How does a helix grip a site where exposed hydrophobic side chains lie among acids, arginines and bare loop backbone? This ThiS family protein from Nocardiopsis alba posed that problem: covering its greasy patches risked cutting nearby polar groups off from water.

Target sequence: MRVIVHLPGLLRSDADGAAHVPVEIDGPVALRGVLDALVARHPGLDRRIRDERGLLRRYVNVFVDEDECRTIGGLDAPVHDGADVRLLPSVAGG

Starting minibinder, 83 residues: SLSASKRRLLRLLVKNFKLNFRRLKRLQPGLSAREAARRFAARIREEYFEDEDDEEEEELEEELRRRLRRALRELEEEEEEEQ

Folding the sequences together gives this model.
């Protein structure tokens, strides 16, 4: 299965400048599996996205297609083949 | 006109703004919706609109401002109904 991860500008330096990272994974996964594959390729992203407990940082919003992930299971949100996974920054946290 | 992928980005940015504003308002009741939108727009300009030579990016930014103003009215109406 193939998923495209879209990165905001502030994270691109930790992904060799990429705005879009295609991720190929065997079989269906939850969002956690997509993020694990992403950070396996670009390890510097992990601390920008998740805290030391492995939870999404409060100021990072992740969308699976049109849905913000916390409304559909958080890190357990189902991700389908061909999905767009978008990391959007929160400005609320300043 | 904006491409389909850019229109989708606009929808998601507005959803993202609404979620963040509702969370902020609970933590900082004195923060105005207008100030929250201003901070959000400034952050998004830094993230997505740094290339001022791109005419499509100018259209995207203009459309984002218009949608954020509409979202502000909706959020302020929601607050009035809850009080």
């Amino acid at each position: 299965m193939r998923v495209i991860v879209h990165l905001p500008g502030l994270l691109r330096s930790d992904a060799d400048g990429a705005a879009h990272v295609p991720v190929e994974i065997d079989g269906p996964v939850a969002l956690r599996g997509v993020l694990d594959a992403l950070v396996a390729r670009h390890p510097g992203l992990d601390r920008r996205i998740r805290d030391e407990r492995g939870l999404l940082r409060r100021y990072v919003n992740v969308f699976v297609d049109e849905d913000e992930c916390r409304t559909i299971g958080g890190l357990d949100a189902p991700v389908h083949d061909g999905a767009d996974v978008r990391l959007l920054p929160s400005v609320a946290g300043g | 006109s904006l491409s389909a992928s850019k229109r989708r980005l606009l929808r998601l940015l507005v959803k993202n703004f609404k979620l963040n504003f509702r969370r902020l308002k609970r933590l900082q009741p004195g923060l105005s919706a207008r100030e929250a939108a201003r901070r959000f727009a400034a952050r998004i300009r830094e993230e997505y609109f740094e290339d001022e030579d791109d005419e499509e990016e100018e259209e995207l930014e203009e459309e984002l401002r218009r949608r954020l103003r509409r979202a502000l009215r909706e959020l302020e109406e929601e607050e009035e109904e809850e009080q």

All structures and binding effects here were predicted by computer, not measured at the bench. Each step mutated the best design so far, called the parent.

## Step 1: L19A

Where L19A was made, the binder's predicted affinity slipped. Leu19, on binder helix 1, had rested against target Glu68. Alanine probably could not reach as far, though the variant gave no reliable pose to inspect.

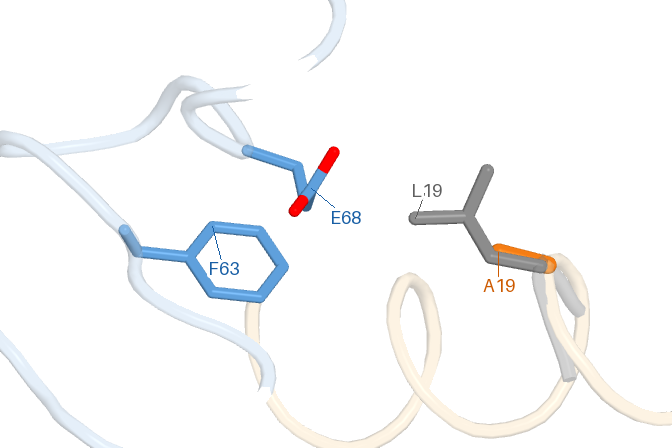
L19A near target Phe63 and Glu68, with the old side chain gray, the new one orange and target residues blue. Dashes in these pictures mark polar contacts in a single prediction; the text counts only contacts that most of the models share.

## Step 2: L13Q+R23Y

The modelled L13Q+R23Y variant seemed a weaker binder. On helix 1, Leu13 had grazed target Leu88, while Arg23 had hydrogen-bonded to the backbone of target Arg58. The new complex was uncertain, and either mutation could have been responsible.

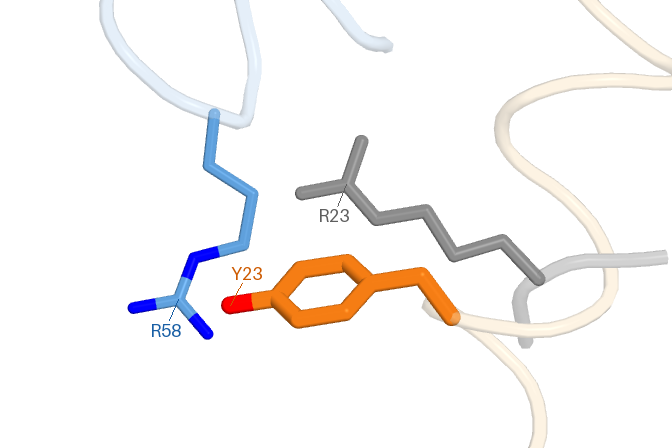
R23Y beside target Arg58.

## Step 3: K15T+L19F

With K15T+L19F, predicted binding suffered. Lys15 on helix 1 had lain against target Phe63 and hydrogen-bonded to the backbone of target Glu66. Threonine may have been too short for that, or phenylalanine too bulky beside target Glu68, but no dependable pose emerged.

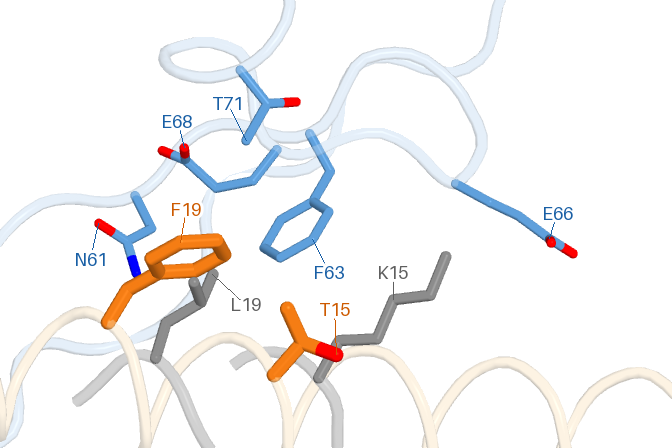
K15T+L19F with target Phe63, Glu66 and Glu68.

## Step 4: R8K+N20F

Expected affinity fell with R8K+N20F, and the binder's placement became unclear. On helix 1, Arg8 had formed salt bridges with target Glu66 and Asp84, and Asn20 had hydrogen-bonded to target Asn61 and Ser90. Lysine lacks arginine's forked tip and phenylalanine has no polar group, so either could have hurt.

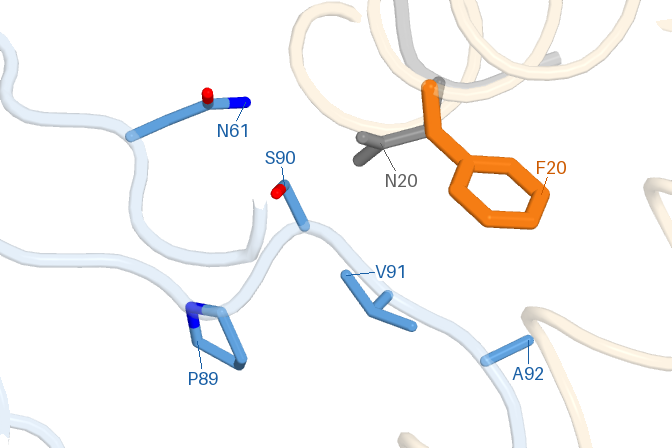
N20F among target Asn61, Ser90 and Val91.

## Step 5: N16Q

In the model, N16Q appeared to bind more weakly, with no trustworthy pose. Asn16 on helix 1 had hydrogen-bonded to the target's Asn61 and Pro89 backbone while nestling against its Phe63 and Leu88. Glutamine keeps the amide but adds a carbon, suggesting that length mattered here.

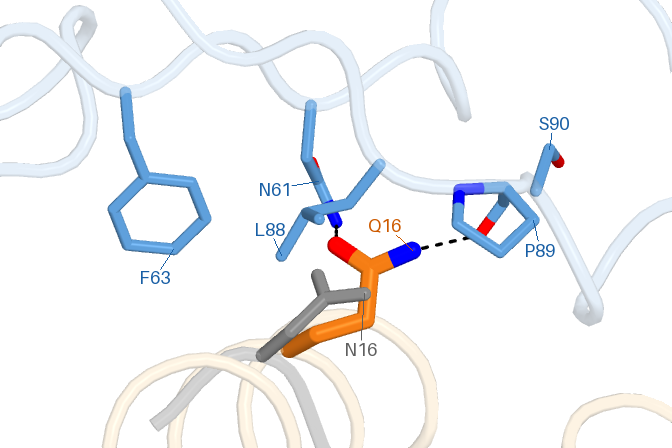
N16Q with target Asn61, Phe63, Leu88 and Pro89.

## Step 6: N20I+R43A

As for N20I+R43A, computed binding worsened. Isoleucine could not supply the side-chain hydrogen bonds of binder Asn20, while Arg43 on helix 2 had only brushed target Leu10, Pro89 and Val91. The variant could not be placed reliably, and the two effects could not be separated.

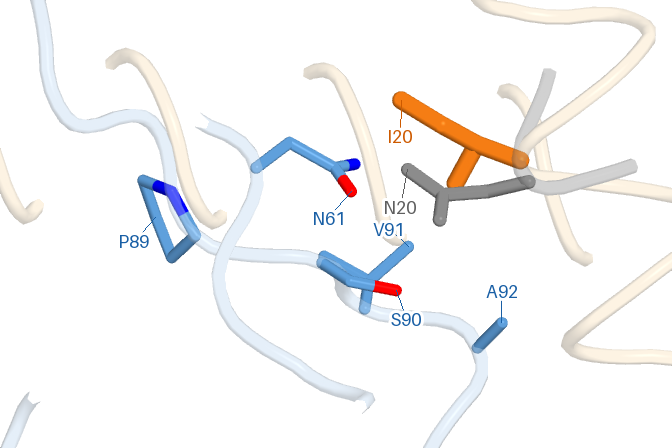
N20I laid onto the parent's pose, near target Asn61 and Ser90.

## Step 7: L24R+A41L

Where L24R+A41L was made, predicted affinity was roughly preserved, and the parent stayed. Leu24 on helix 1 had sat against target Ala92, whereas arginine only skimmed it and target Val91. Position 41 on helix 2 made no lasting target contact in either form. Binder Glu47 also lost its contact with target Pro89.

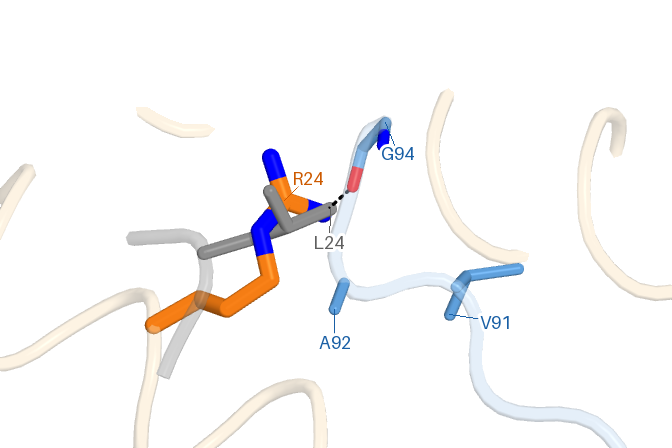
L24R near target Val91, Ala92 and Gly94.

## Step 8: N16Y+R43A

The N16Y+R43A variant was modelled as a weaker binder, its pose unresolved. A tyrosine ring plausibly crowded the niche that binder Asn16 had filled beside target Asn61, although the shortened side chain at binder position 43 may have contributed.

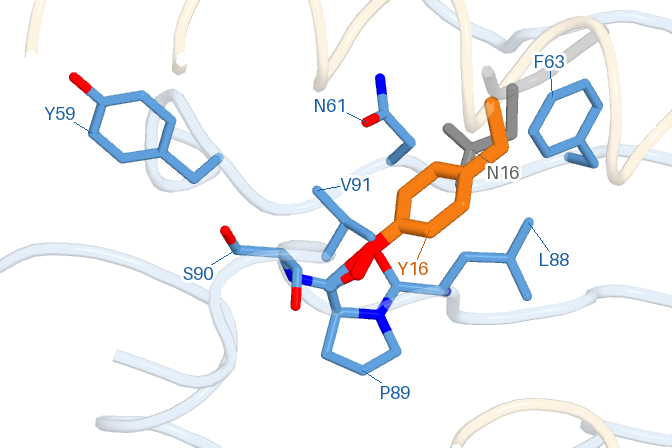
N16Y among target Asn61, Phe63, Leu88 and Pro89.

## Step 9: R8P+L19A

With R8P+L19A, predicted binding declined, and no clear complex formed. Proline cannot make binder Arg8's salt bridges and tends to disrupt helices. However, L19A had already lost ground alone, so proline's share was unknown.

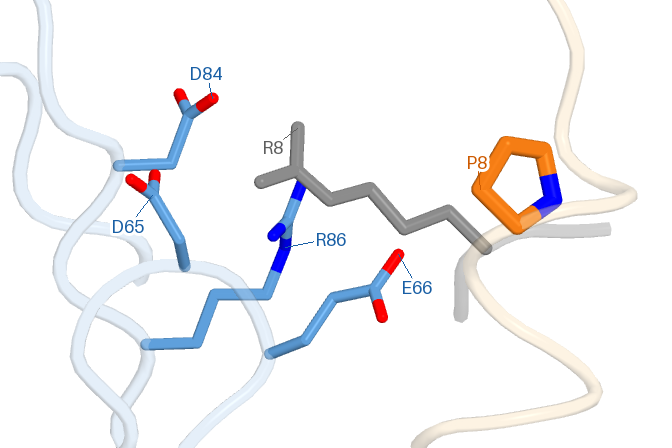
R8P with target Asp65, Glu66, Asp84 and Arg86.

## Step 10: E47Q

Expected affinity held about level with E47Q, which was not carried forward. Like Glu47 on helix 2, glutamine leaned on target Leu10 and Pro89, suggesting that the charge was dispensable. Its backbone gained a hydrogen bond to that of target Gly9, while binder Arg23 lost its bond to target Arg58.

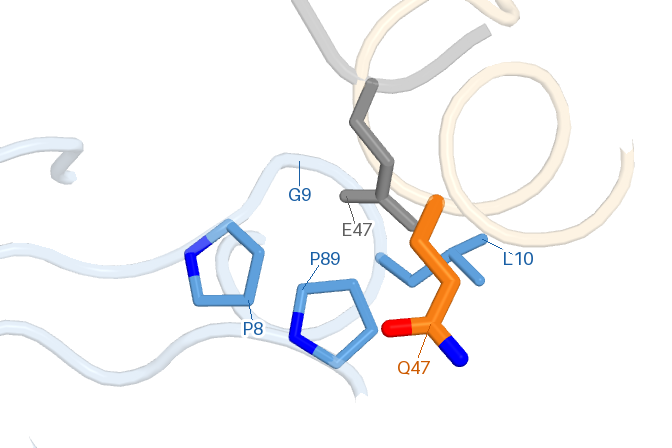
E47Q beside target Gly9, Leu10 and Pro89.

## Step 11: N20S+L27E

Modelled with the target, N20S+L27E seemed a stronger binder and became the parent. Binder Ser20 kept the hydrogen bond to target Asn61, lost the one to Ser90, and fitted against target Ser90 and Val91. Further along helix 1, Leu27 had hardly reached target Arg58, but glutamate formed a salt bridge with it, while binder Arg23 lost its bond to that residue's backbone. The new charge pair was a plausible source of the gain, though neither mutation was tested alone.

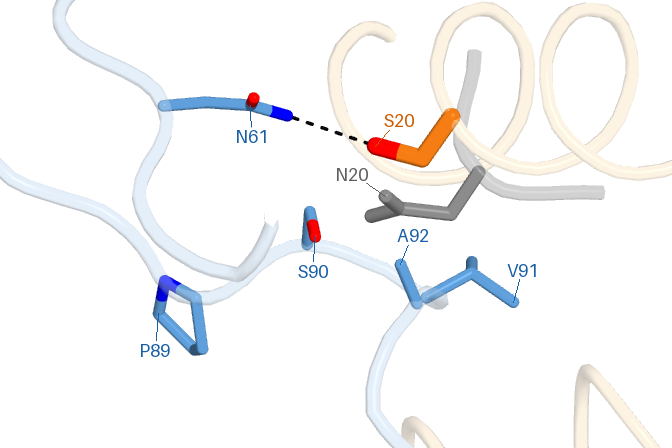
N20S with target Asn61, Ser90 and Val91.

## Step 12: R8N+L24D

For R8N+L24D, computed binding suffered. The parent's Arg8 had paired with target Asp65, Glu66 and Asp84, while asparagine merely grazed Glu66. Binder Leu24 had covered target Val91 and Ala92; aspartate gave up Val91 and hydrogen-bonded to the target's Ser90 and Ala92 backbone. Those bonds apparently did not repay the lost salt bridges and hydrophobic contact.

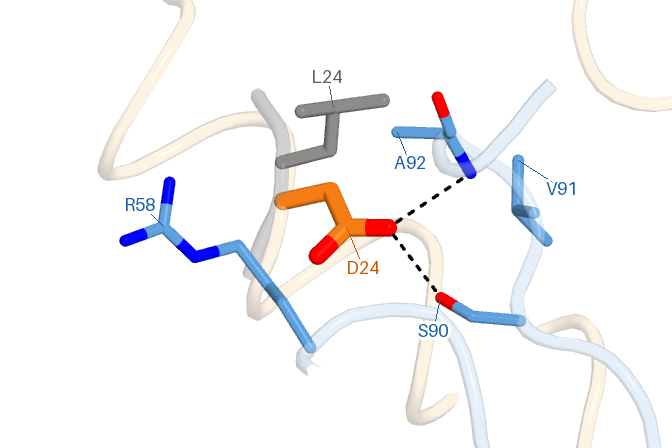
L24D near target Ser90, Val91 and Ala92.

## Step 13: F40Y

Where F40Y was made, predicted affinity climbed, and the mutation was kept. On helix 2, both phenylalanine and tyrosine touched target Pro89 and Val91 only lightly, so the contacts did not explain why the added hydroxyl helped.

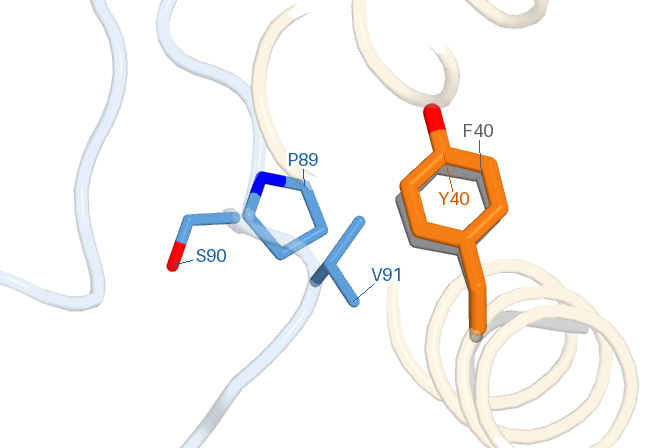
F40Y beside target Pro89, Ser90 and Val91.

## Step 14: R43T+L72V

The modelled R43T+L72V variant seemed a far stronger binder and became the parent. Binder Thr43 rested on target Pro89, as arginine had, and position 72 on helix 3 had no steady target contact before or after.

The differences appeared nearby. Binder Tyr40 settled against target Ser90, and binder Glu47 and Tyr48 gained backbone-to-backbone hydrogen bonds with target Leu10 and Gly9, respectively. Tyr48 gave up a bond to the backbone of target Leu87. Smaller side chains may have let helix 2 seat better, but neither mutation could be credited alone.

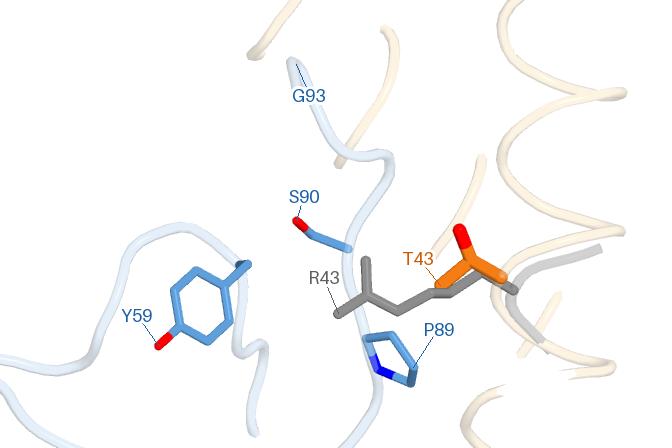
R43T with target Tyr59, Pro89 and Ser90.

## Step 15: S20T+E50D

With S20T+E50D, predicted binding worsened. Binder Thr20 kept the bond to target Asn61 and added one to Ser90. In a binder loop, Asp50 retained glutamate's salt bridge to target Arg12. However, binder Phe17, Tyr40 and Thr43 lost their packing against target Val91, Ser90 and Pro89, which may have outweighed the gains, including binder Tyr48's new contact with Pro89.

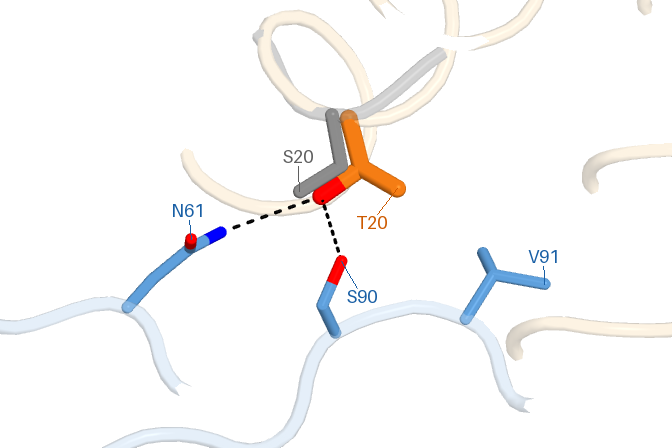
S20T among target Asn61, Ser90 and Val91.

## Step 16: K15L+E47D

Expected affinity dropped sharply with K15L+E47D. Binder Leu15 still met target Phe63 but lacked lysine's bond to the backbone of target Glu66. Binder Asp47 still touched target Leu10, but its backbone bonds to Gly9 and Leu10 vanished, as did binder Tyr48's to Gly9. Aspartate, a poorer helix former, may have distorted this stretch, though K15L could have shared the blame.

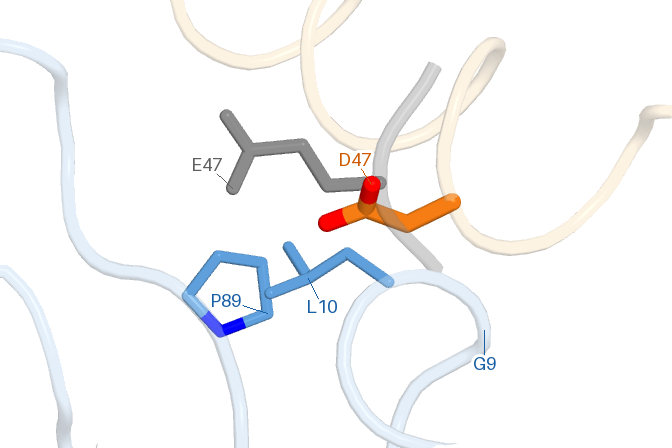
E47D beside target Gly9, Leu10 and Pro89.

## What this target wants

The best design came from step 14. It carried N20S+L27E+F40Y+R43T+L72V and was predicted to bind far better than the start, with a confidently modelled interface.

Final sequence: SLSASKRRLLRLLVKNFKLSFRRLKREQPGLSAREAARRYAATIREEYFEDEDDEEEEELEEELRRRLRRAVRELEEEEEEEQ

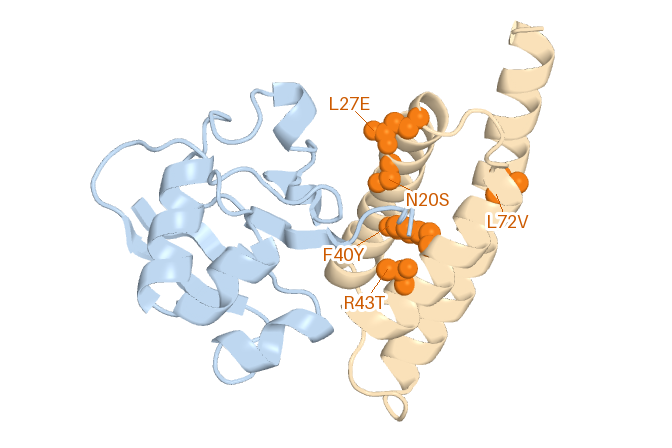
The final complex, with the target pale blue, the binder pale orange and side chains that differ from the start as orange spheres.

On binder helix 1, the predictions favored hydrophobic cover with compact polar residues set into it. Leu12, Leu13, Phe17 and Leu24 covered the target's Phe63, Leu88 and Val91, while binder Asn16 and Ser20 hydrogen-bonded to target Asn61. Complementary charges flanked this core, with binder Arg8 and Arg11 facing the acids around target Glu66, and binder Glu27 facing target Arg58. Binder Lys15 supplied both packing and a hydrogen bond.

On helix 2, they favored Tyr40 and Thr43 against the target's Pro89 to Val91 stretch, and backbone bonds from binder positions 47 and 48 to target Gly9 and Leu10. Just beyond, binder Glu50 paired with target Arg12.

The predictions argued most directly against lengthening binder Asn16 or trimming Leu19 to alanine. Paired mutations also cautioned, less conclusively, against bulky or branched residues at binder position 20, replacing Arg8 or Lys15, and shortening Glu47.